Side-chain edits to a nanobody modelled against a DUF2283 protein

The target was a DUF2283 domain-containing protein from an unclassified Chloroflexota bacterium: MKVEYDPKHDVMNIELISNATIAESVELDDGVILDYSENKKIVSIEVMGVRKRISPQTLEAISFTVVRES

The starting binder was this nanobody, numbered sequentially like the target: EVQLVESGGGLVQPGGSLRLSCAASGRTDSIAYSGWFRQAPGQEREFVALIIFNTGSTDYSDSAKGRFTISRDNAKNTVYLQMNSLKPEDTGVYFCAAKLADDPLFRYWGQGTQVTVSS

Folding the sequences together gives this model.
Amino acid sequence: MKVEYDPKHDVMNIELISNATIAESVELDDGVILDYSENKKIVSIEVMGVRKRISPQTLEAISFTVVRES
Amino acid sequence: EVQLVESGGGLVQPGGSLRLSCAASGRTDSIAYSGWFRQAPGQEREFVALIIFNTGSTDYSDSAKGRFTISRDNAKNTVYLQMNSLKPEDTGVYFCAAKLADDPLFRYWGQGTQVTVSS
């Protein structure tokens, strides 16, 4: 999973599936676009207006955790 | 890479019409969608319309539905936004954007064209 933030345009792109091709895109309300493959899987998520959604401190310190059962 | 250049902006009275053009160059055969976004001074950039290159399917914001039409001319590598029944709240800089089908991490942007609706 790759995440890219473009500070000039205030757009975040979240790639969920590498090496996939976008066949369809749908805009949701409030500046979010979902990109789909031909087999209807979400390839990427595009988010606009990131600065109003996420603080600068949070944006620079992103973490990722897989919750395990033990 | 794709380069996008917008044109067709200007000053128009309420109720008037404008047609914006977005000329694309570079890897134009790889575009998955192209679309229009707008930004008024002091406002966030907002979605207006998009067109899917494979299917010709279109999507519009609520504010654009019924008044704006996005279309495409493959021979000229150009996407259009026909804007009718313009209102003062449509004033802003209109940006063309495109996303390549094989590069889901990056959206390409033009530099924008000014649209002003006032009497």

All structures and binding effects described here were predicted by computation, and none was measured in a laboratory.

The first round combined Y33H in CDR1 with L105P in CDR3, and predicted binding stayed put. The binder's Y33 had rested against target S25 and E46 and hydrogen-bonded to E46, while histidine bonded to both D35 and E46. L105 had lain against target K2, E4 and E15, with a backbone hydrogen bond to N13, but proline made no lasting contact. A gain at one site may have offset a loss at the other, although the pairing left this untested.

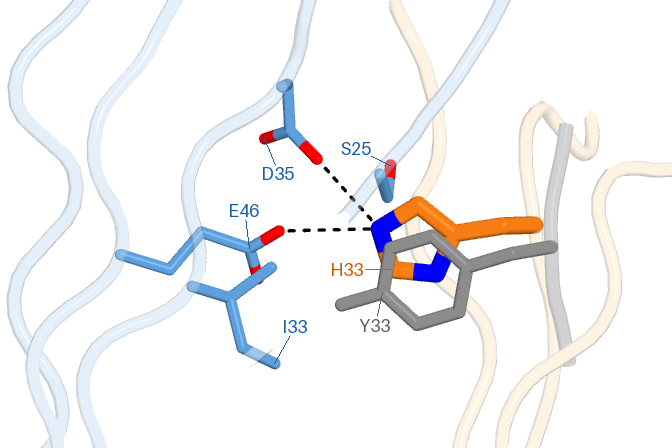
Y33H is shown with target S25, I33, D35 and E46, with the old side chain in gray, the new one in orange and target residues in blue. Throughout, dashed lines are the polar contacts of just the one model drawn; the description keeps to bonds found in a majority of the models.

The second round assessed L100Q in CDR3, and the computed verdict was inconsequential. Leucine had only grazed target I22, and glutamine found no steady partner. The binder shifted, losing the bond from its Y33 to target E46 and gaining one from its T55 to the backbone of target A23. Position 100 itself appeared to contribute little, and the starting design remained the incumbent.

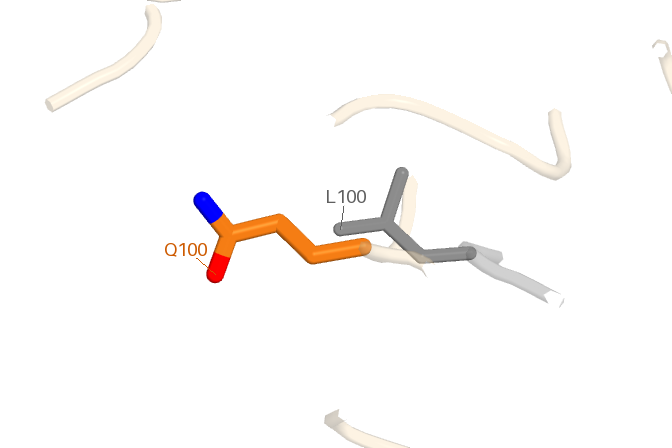
L100Q is shown alone, with no target residue near enough to be drawn.

Y33F was evaluated in the third round and hurt predicted binding. Phenylalanine kept the ring of tyrosine but lacked the hydroxyl that had bonded to target E46. The variant could not be placed reliably on the target, so its contacts were unknown. A plausible inference was that this acidic part of the surface needed a hydrogen-bond donor, which both tyrosine and histidine had supplied.

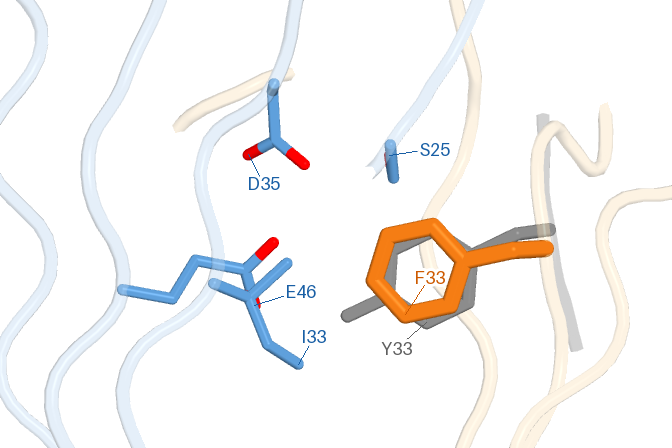
Y33F is shown with target S25, I33, D35 and E46.

With N54E in CDR2, the fourth round's complex was expected to be about as stable as before. Asparagine had made only slight contact with target A23, and glutamate brought a negative charge close to target E38. Any repulsion may have been softened by solvent or balanced by new contacts from binder L50, I52 and T55 to target S25 and A23. The edit was not kept.

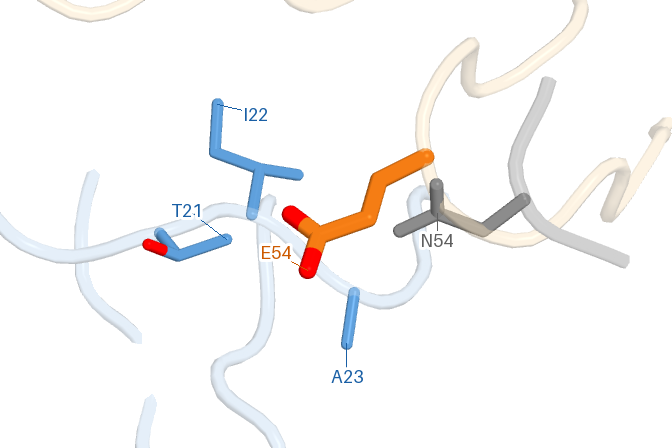
N54E is shown with target T21, I22 and A23.

In the fifth round, F106N in CDR3 moved predicted binding essentially nowhere. The phenylalanine ring had leaned on target E4, which the smaller asparagine scarcely reached. A ring against a charged side chain was evidently worth little here, and the incumbent was unchanged.

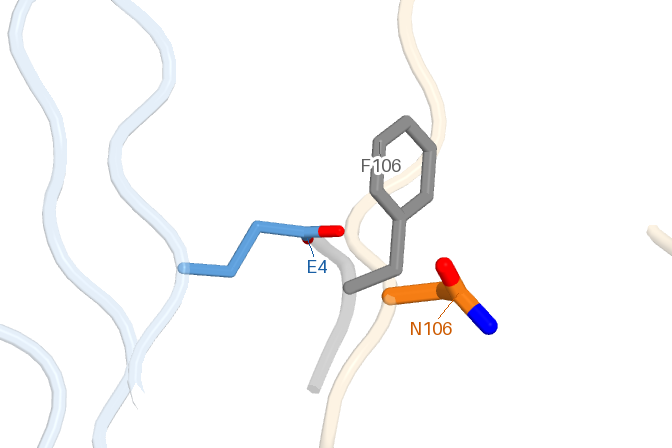
F106N is shown with target E4.

The sixth round introduced Y33R, and predicted binding went up. Where tyrosine had offered one hydrogen bond to target E46, arginine formed salt bridges with both D35 and E46. Its long, positively charged side chain can donate several hydrogen bonds, which probably suited this pair of strand carboxylates. The binder also shifted, bringing its L50 against target S25 and its I52 against I22 and A23. This variant became the incumbent.

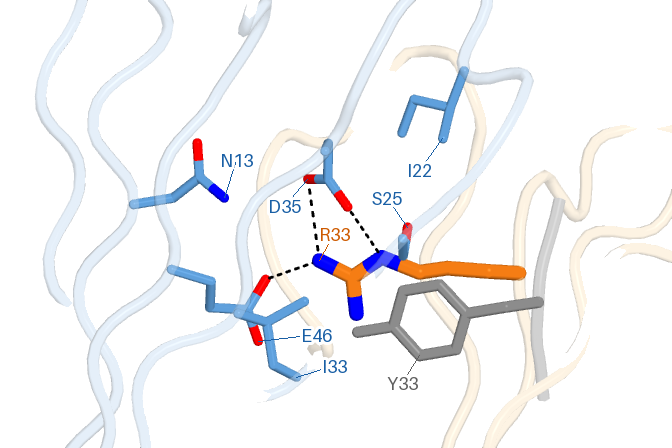
Y33R is shown with target N13, I22, S25, I33, D35 and E46.

The seventh round tested T55S in CDR2, and the computed verdict was detrimental. Serine preserved threonine's hydrogen bond to the backbone of target A23 but no longer nestled against that residue, presumably for want of the methyl group. Farther away, binder L105 exchanged target E4 for V11 and M12. These modest changes did not clearly account for the decline, and T55 was retained.

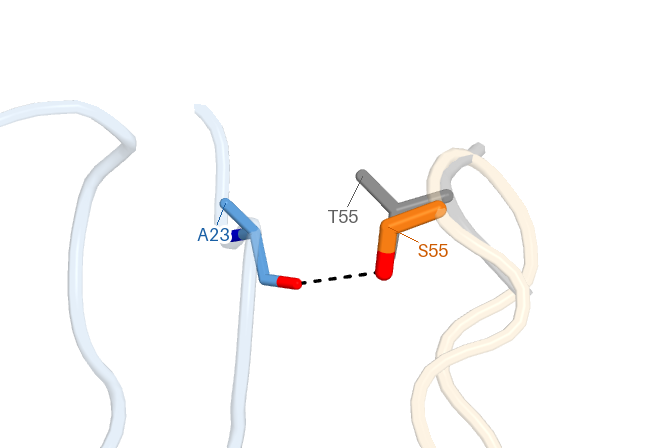
T55S is shown with target A23.

D59W in CDR2, evaluated in the eighth round, hurt predicted binding severely. Aspartate had sat against target V26 and hydrogen-bonded to the backbone of E27. No dependable complex emerged with tryptophan. The large ring probably could neither reproduce that bond nor lie so close to the strand, and the edit was discarded.

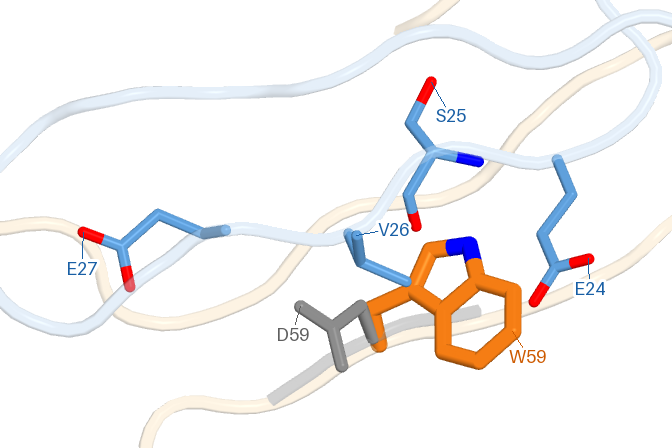
The D59W variant is laid onto the earlier design's pose, with target E24, S25, V26 and E27.

Given I52V in CDR2 together with R107T in CDR3, the ninth round's complex was predicted to be more stable. Isoleucine had covered target I22, A23 and E24, and the shorter valine added S25, suggesting a closer fit along the strand. R107 had formed a salt bridge with target E4, whereas threonine hydrogen-bonded to N13 and E46 and rested against the latter. Binder R33 and F37 also gained contact with target I33. Neither edit could be credited alone, and both passed into the new incumbent.

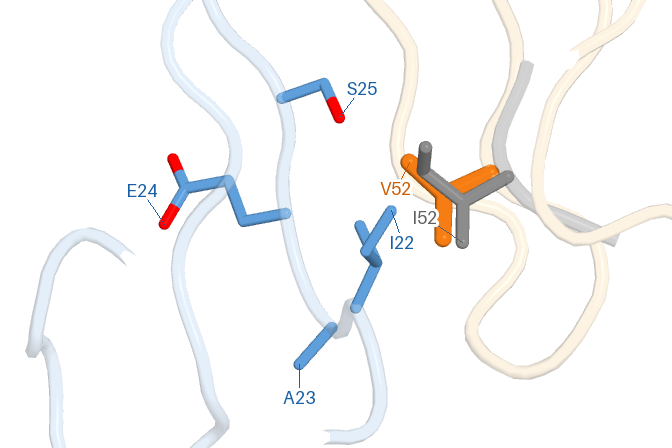
I52V is shown with target I22, A23, E24 and S25.

In the tenth round, K99L in CDR3 pushed predicted binding upward. Lysine had hydrogen-bonded to target N13 and S44 and formed a salt bridge with D35, while leucine merely brushed N13, I22, D35 and E46. The contacts alone did not explain the gain. One possibility was that, with binder R33 already serving D35, a second positive charge cost more to strip of water than it returned. The incumbent took on L99.

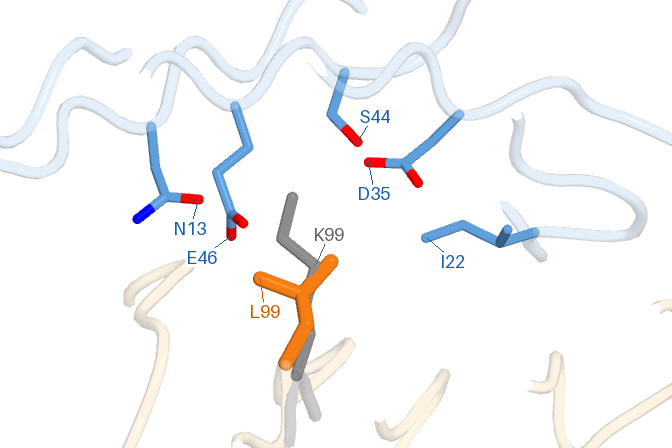
K99L is shown with target N13, I22, D35, S44 and E46.

The eleventh round made the CDR2 edit L50D, and predicted binding fell sharply. Leucine had lain against target S25 and I33, and the aspartate variant yielded no trustworthy arrangement. The edit probably replaced a nonpolar contact with a poorly solvated negative charge, on a target face already rich in acids. L50 stayed.

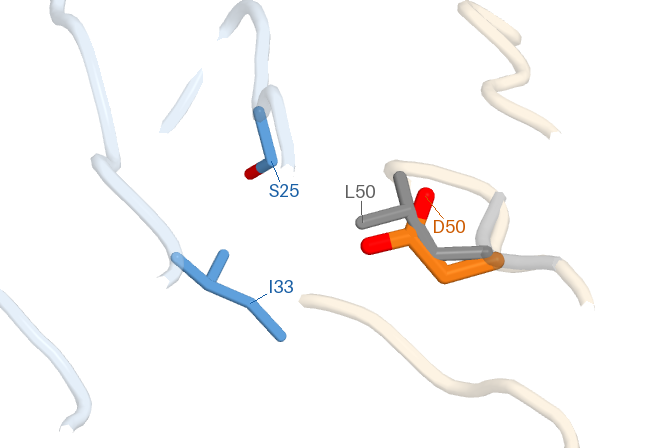
The L50D variant is laid onto the earlier design's pose, with target S25 and I33.

The twelfth round paired R33W with V52I, and the computed verdict was strongly detrimental. Arginine had touched target I33 and bridged D35 and E46, while valine had spanned I22 to S25. The variant could not be positioned with confidence. Because earlier incumbents had accommodated I52, suspicion fell mainly on the bulky, uncharged tryptophan, though the two effects were not separated. Neither edit was kept.

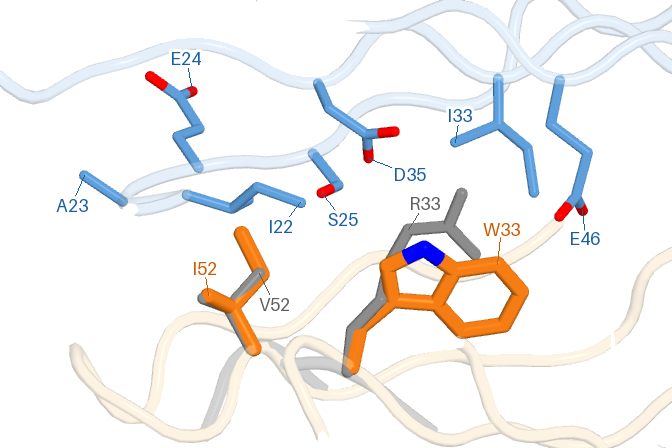
The variant carrying V52I and R33W is laid onto the earlier design's pose, with target I22, A23, E24, S25, I33, D35 and E46.

V52W was evaluated in the thirteenth round and did great harm to predicted binding. Valine's contacts with target I22, A23, E24 and S25 gave way to a model too uncertain to interpret. Both valine and isoleucine had fitted here, so the likely problem was size, with an indole ring holding CDR2 away from the strand. The incumbent kept valine.

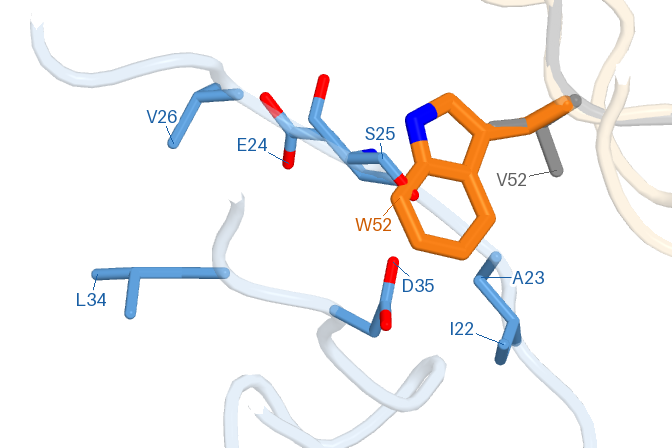
The V52W variant is laid onto the earlier design's pose, with target I22, A23, E24, S25, V26, L34 and D35.

Once the binder acquired N54K and D59Y in the fourteenth round, the complex was expected to be far less stable. N54 had rested on target T21, whereas lysine met A23 and formed a salt bridge with E38. Tyrosine lay along target S25 to E27 and bonded to the backbone of S25, replacing aspartate's bond to the backbone of E27. Despite these additions, binder L50 lost target S25, and V52 lost I22 and A23. Together with D59W, this suggested that a large ring at position 59 disturbed the seating of CDR2, although N54K could have shared the blame. Both edits were dropped.

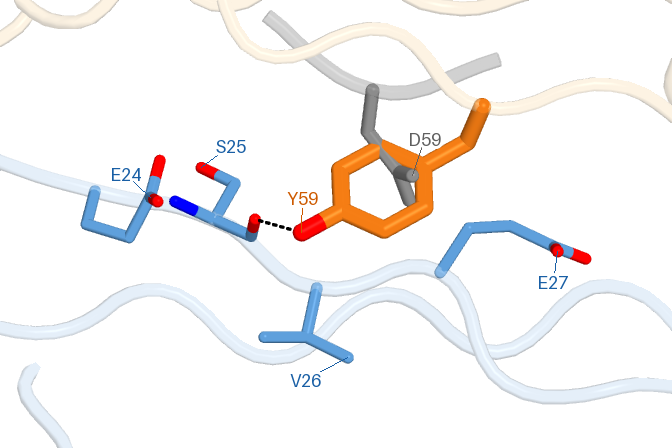
D59Y is shown with target E24, S25, V26 and E27.

In the fifteenth round, D103N in CDR3 left predicted binding about where it was. Aspartate had formed a salt bridge with target K2 while sitting near the like charge of E15. Asparagine kept a hydrogen bond to K2 and removed that repulsion, so the changes may have cancelled. D103 remained in the incumbent.

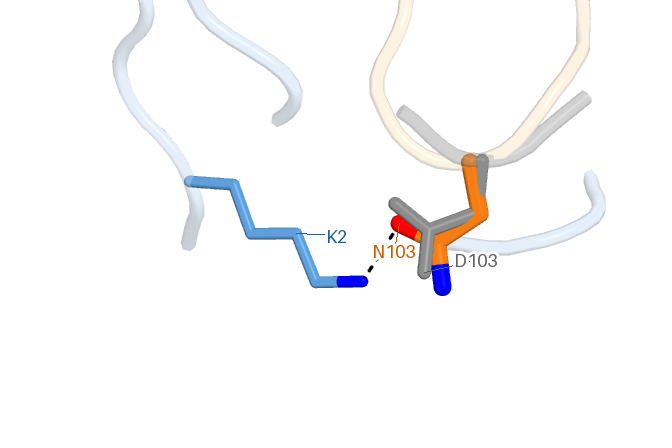
D103N is shown with target K2.

The sixteenth round applied T55S to the current incumbent, and the computed verdict was inconsequential. As before, serine held the hydrogen bond to the backbone of target A23 and gave up threonine's additional contact with that residue. The same local change had been unfavorable in the seventh round, so the value of the methyl group seemed to depend on the rest of the binder. Threonine stayed.

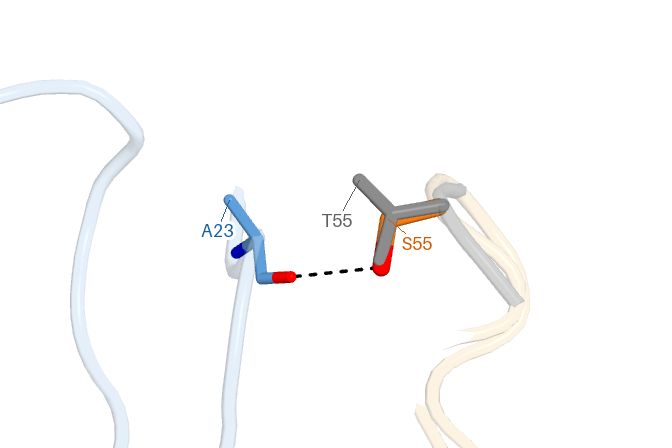
T55S is shown with target A23.

The seventeenth round evaluated L99G with P104A, both in CDR3, and the pair hurt predicted binding badly. Glycine lost leucine's light contacts with target N13, I22, D35 and E46. Proline had only skimmed target E4, but in a shifted complex alanine came loosely alongside the residues leucine had left, as well as S44. Binder R33 lost target I33, and V52 lost I22 and S25. Both edits would make a loop more flexible, so the original residues may have mattered by shaping CDR3, though their separate roles were unresolved. The incumbent stood.

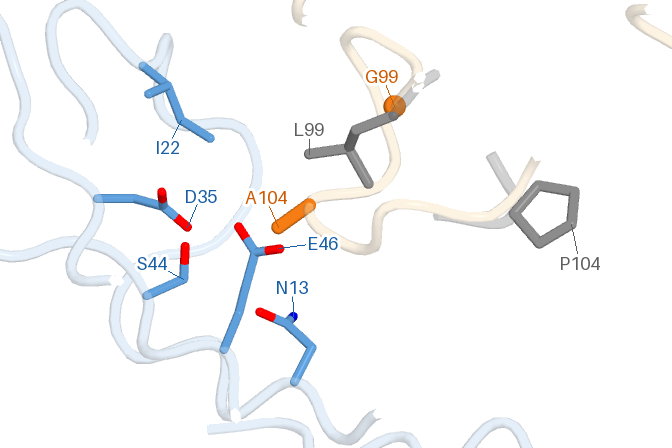
P104A and L99G are shown with the old binder laid onto the new pose, beside target N13, I22, D35, S44 and E46.

The best design overall was thus the incumbent from the tenth round, carrying Y33R, I52V, K99L and R107T. It was predicted to bind far better than the starting nanobody, and its interface was modelled with confidence.

Its sequence was: EVQLVESGGGLVQPGGSLRLSCAASGRTDSIARSGWFRQAPGQEREFVALIVFNTGSTDYSDSAKGRFTISRDNAKNTVYLQMNSLKPEDTGVYFCAALLADDPLFTYWGQGTQVTVSS

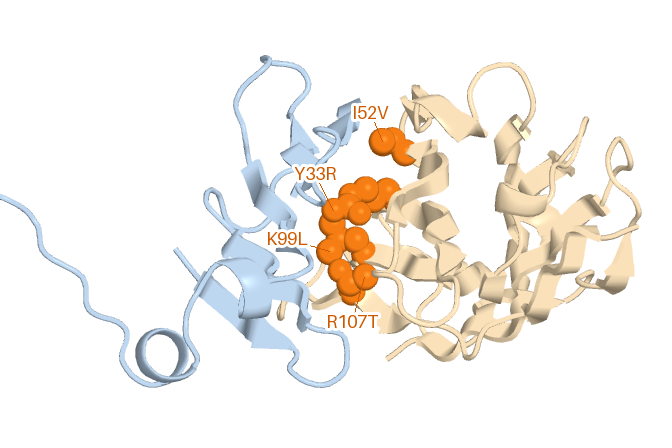
The whole final complex is shown with the target in pale blue, the binder in pale orange and the side chains that differ from the start as orange spheres.

Taken together, the predictions favored a binder that met the target's acidic pair, D35 and E46, with arginine at position 33 and fitted closely along target I22 to E27. That fit involved a nonpolar leucine at binder position 50, a compact valine at 52, and hydrogen bonds to the target backbone from T55 and D59. In CDR3, leucine was preferred to lysine at 99 once R33 was present, and threonine at 107, adopted together with V52, bonded to target N13 and E46. The framework supplied further contacts that no edit tested, including binder E44 with target K52, F37 with M48, F47 with E27, and W109 with H9, V11 and M48.

Binder positions 100, 103 and 106 tolerated the polar replacements tried, as 54 tolerated glutamate. The predictions argued against phenylalanine and probably tryptophan at 33, a negative charge at 50, bulky rings at 52 or 59, and loosening CDR3 at 99 and 104 together. An added salt bridge was no guarantee of improvement, and the favored designs were those that satisfied the acidic pair while keeping CDR2 seated against the target strand.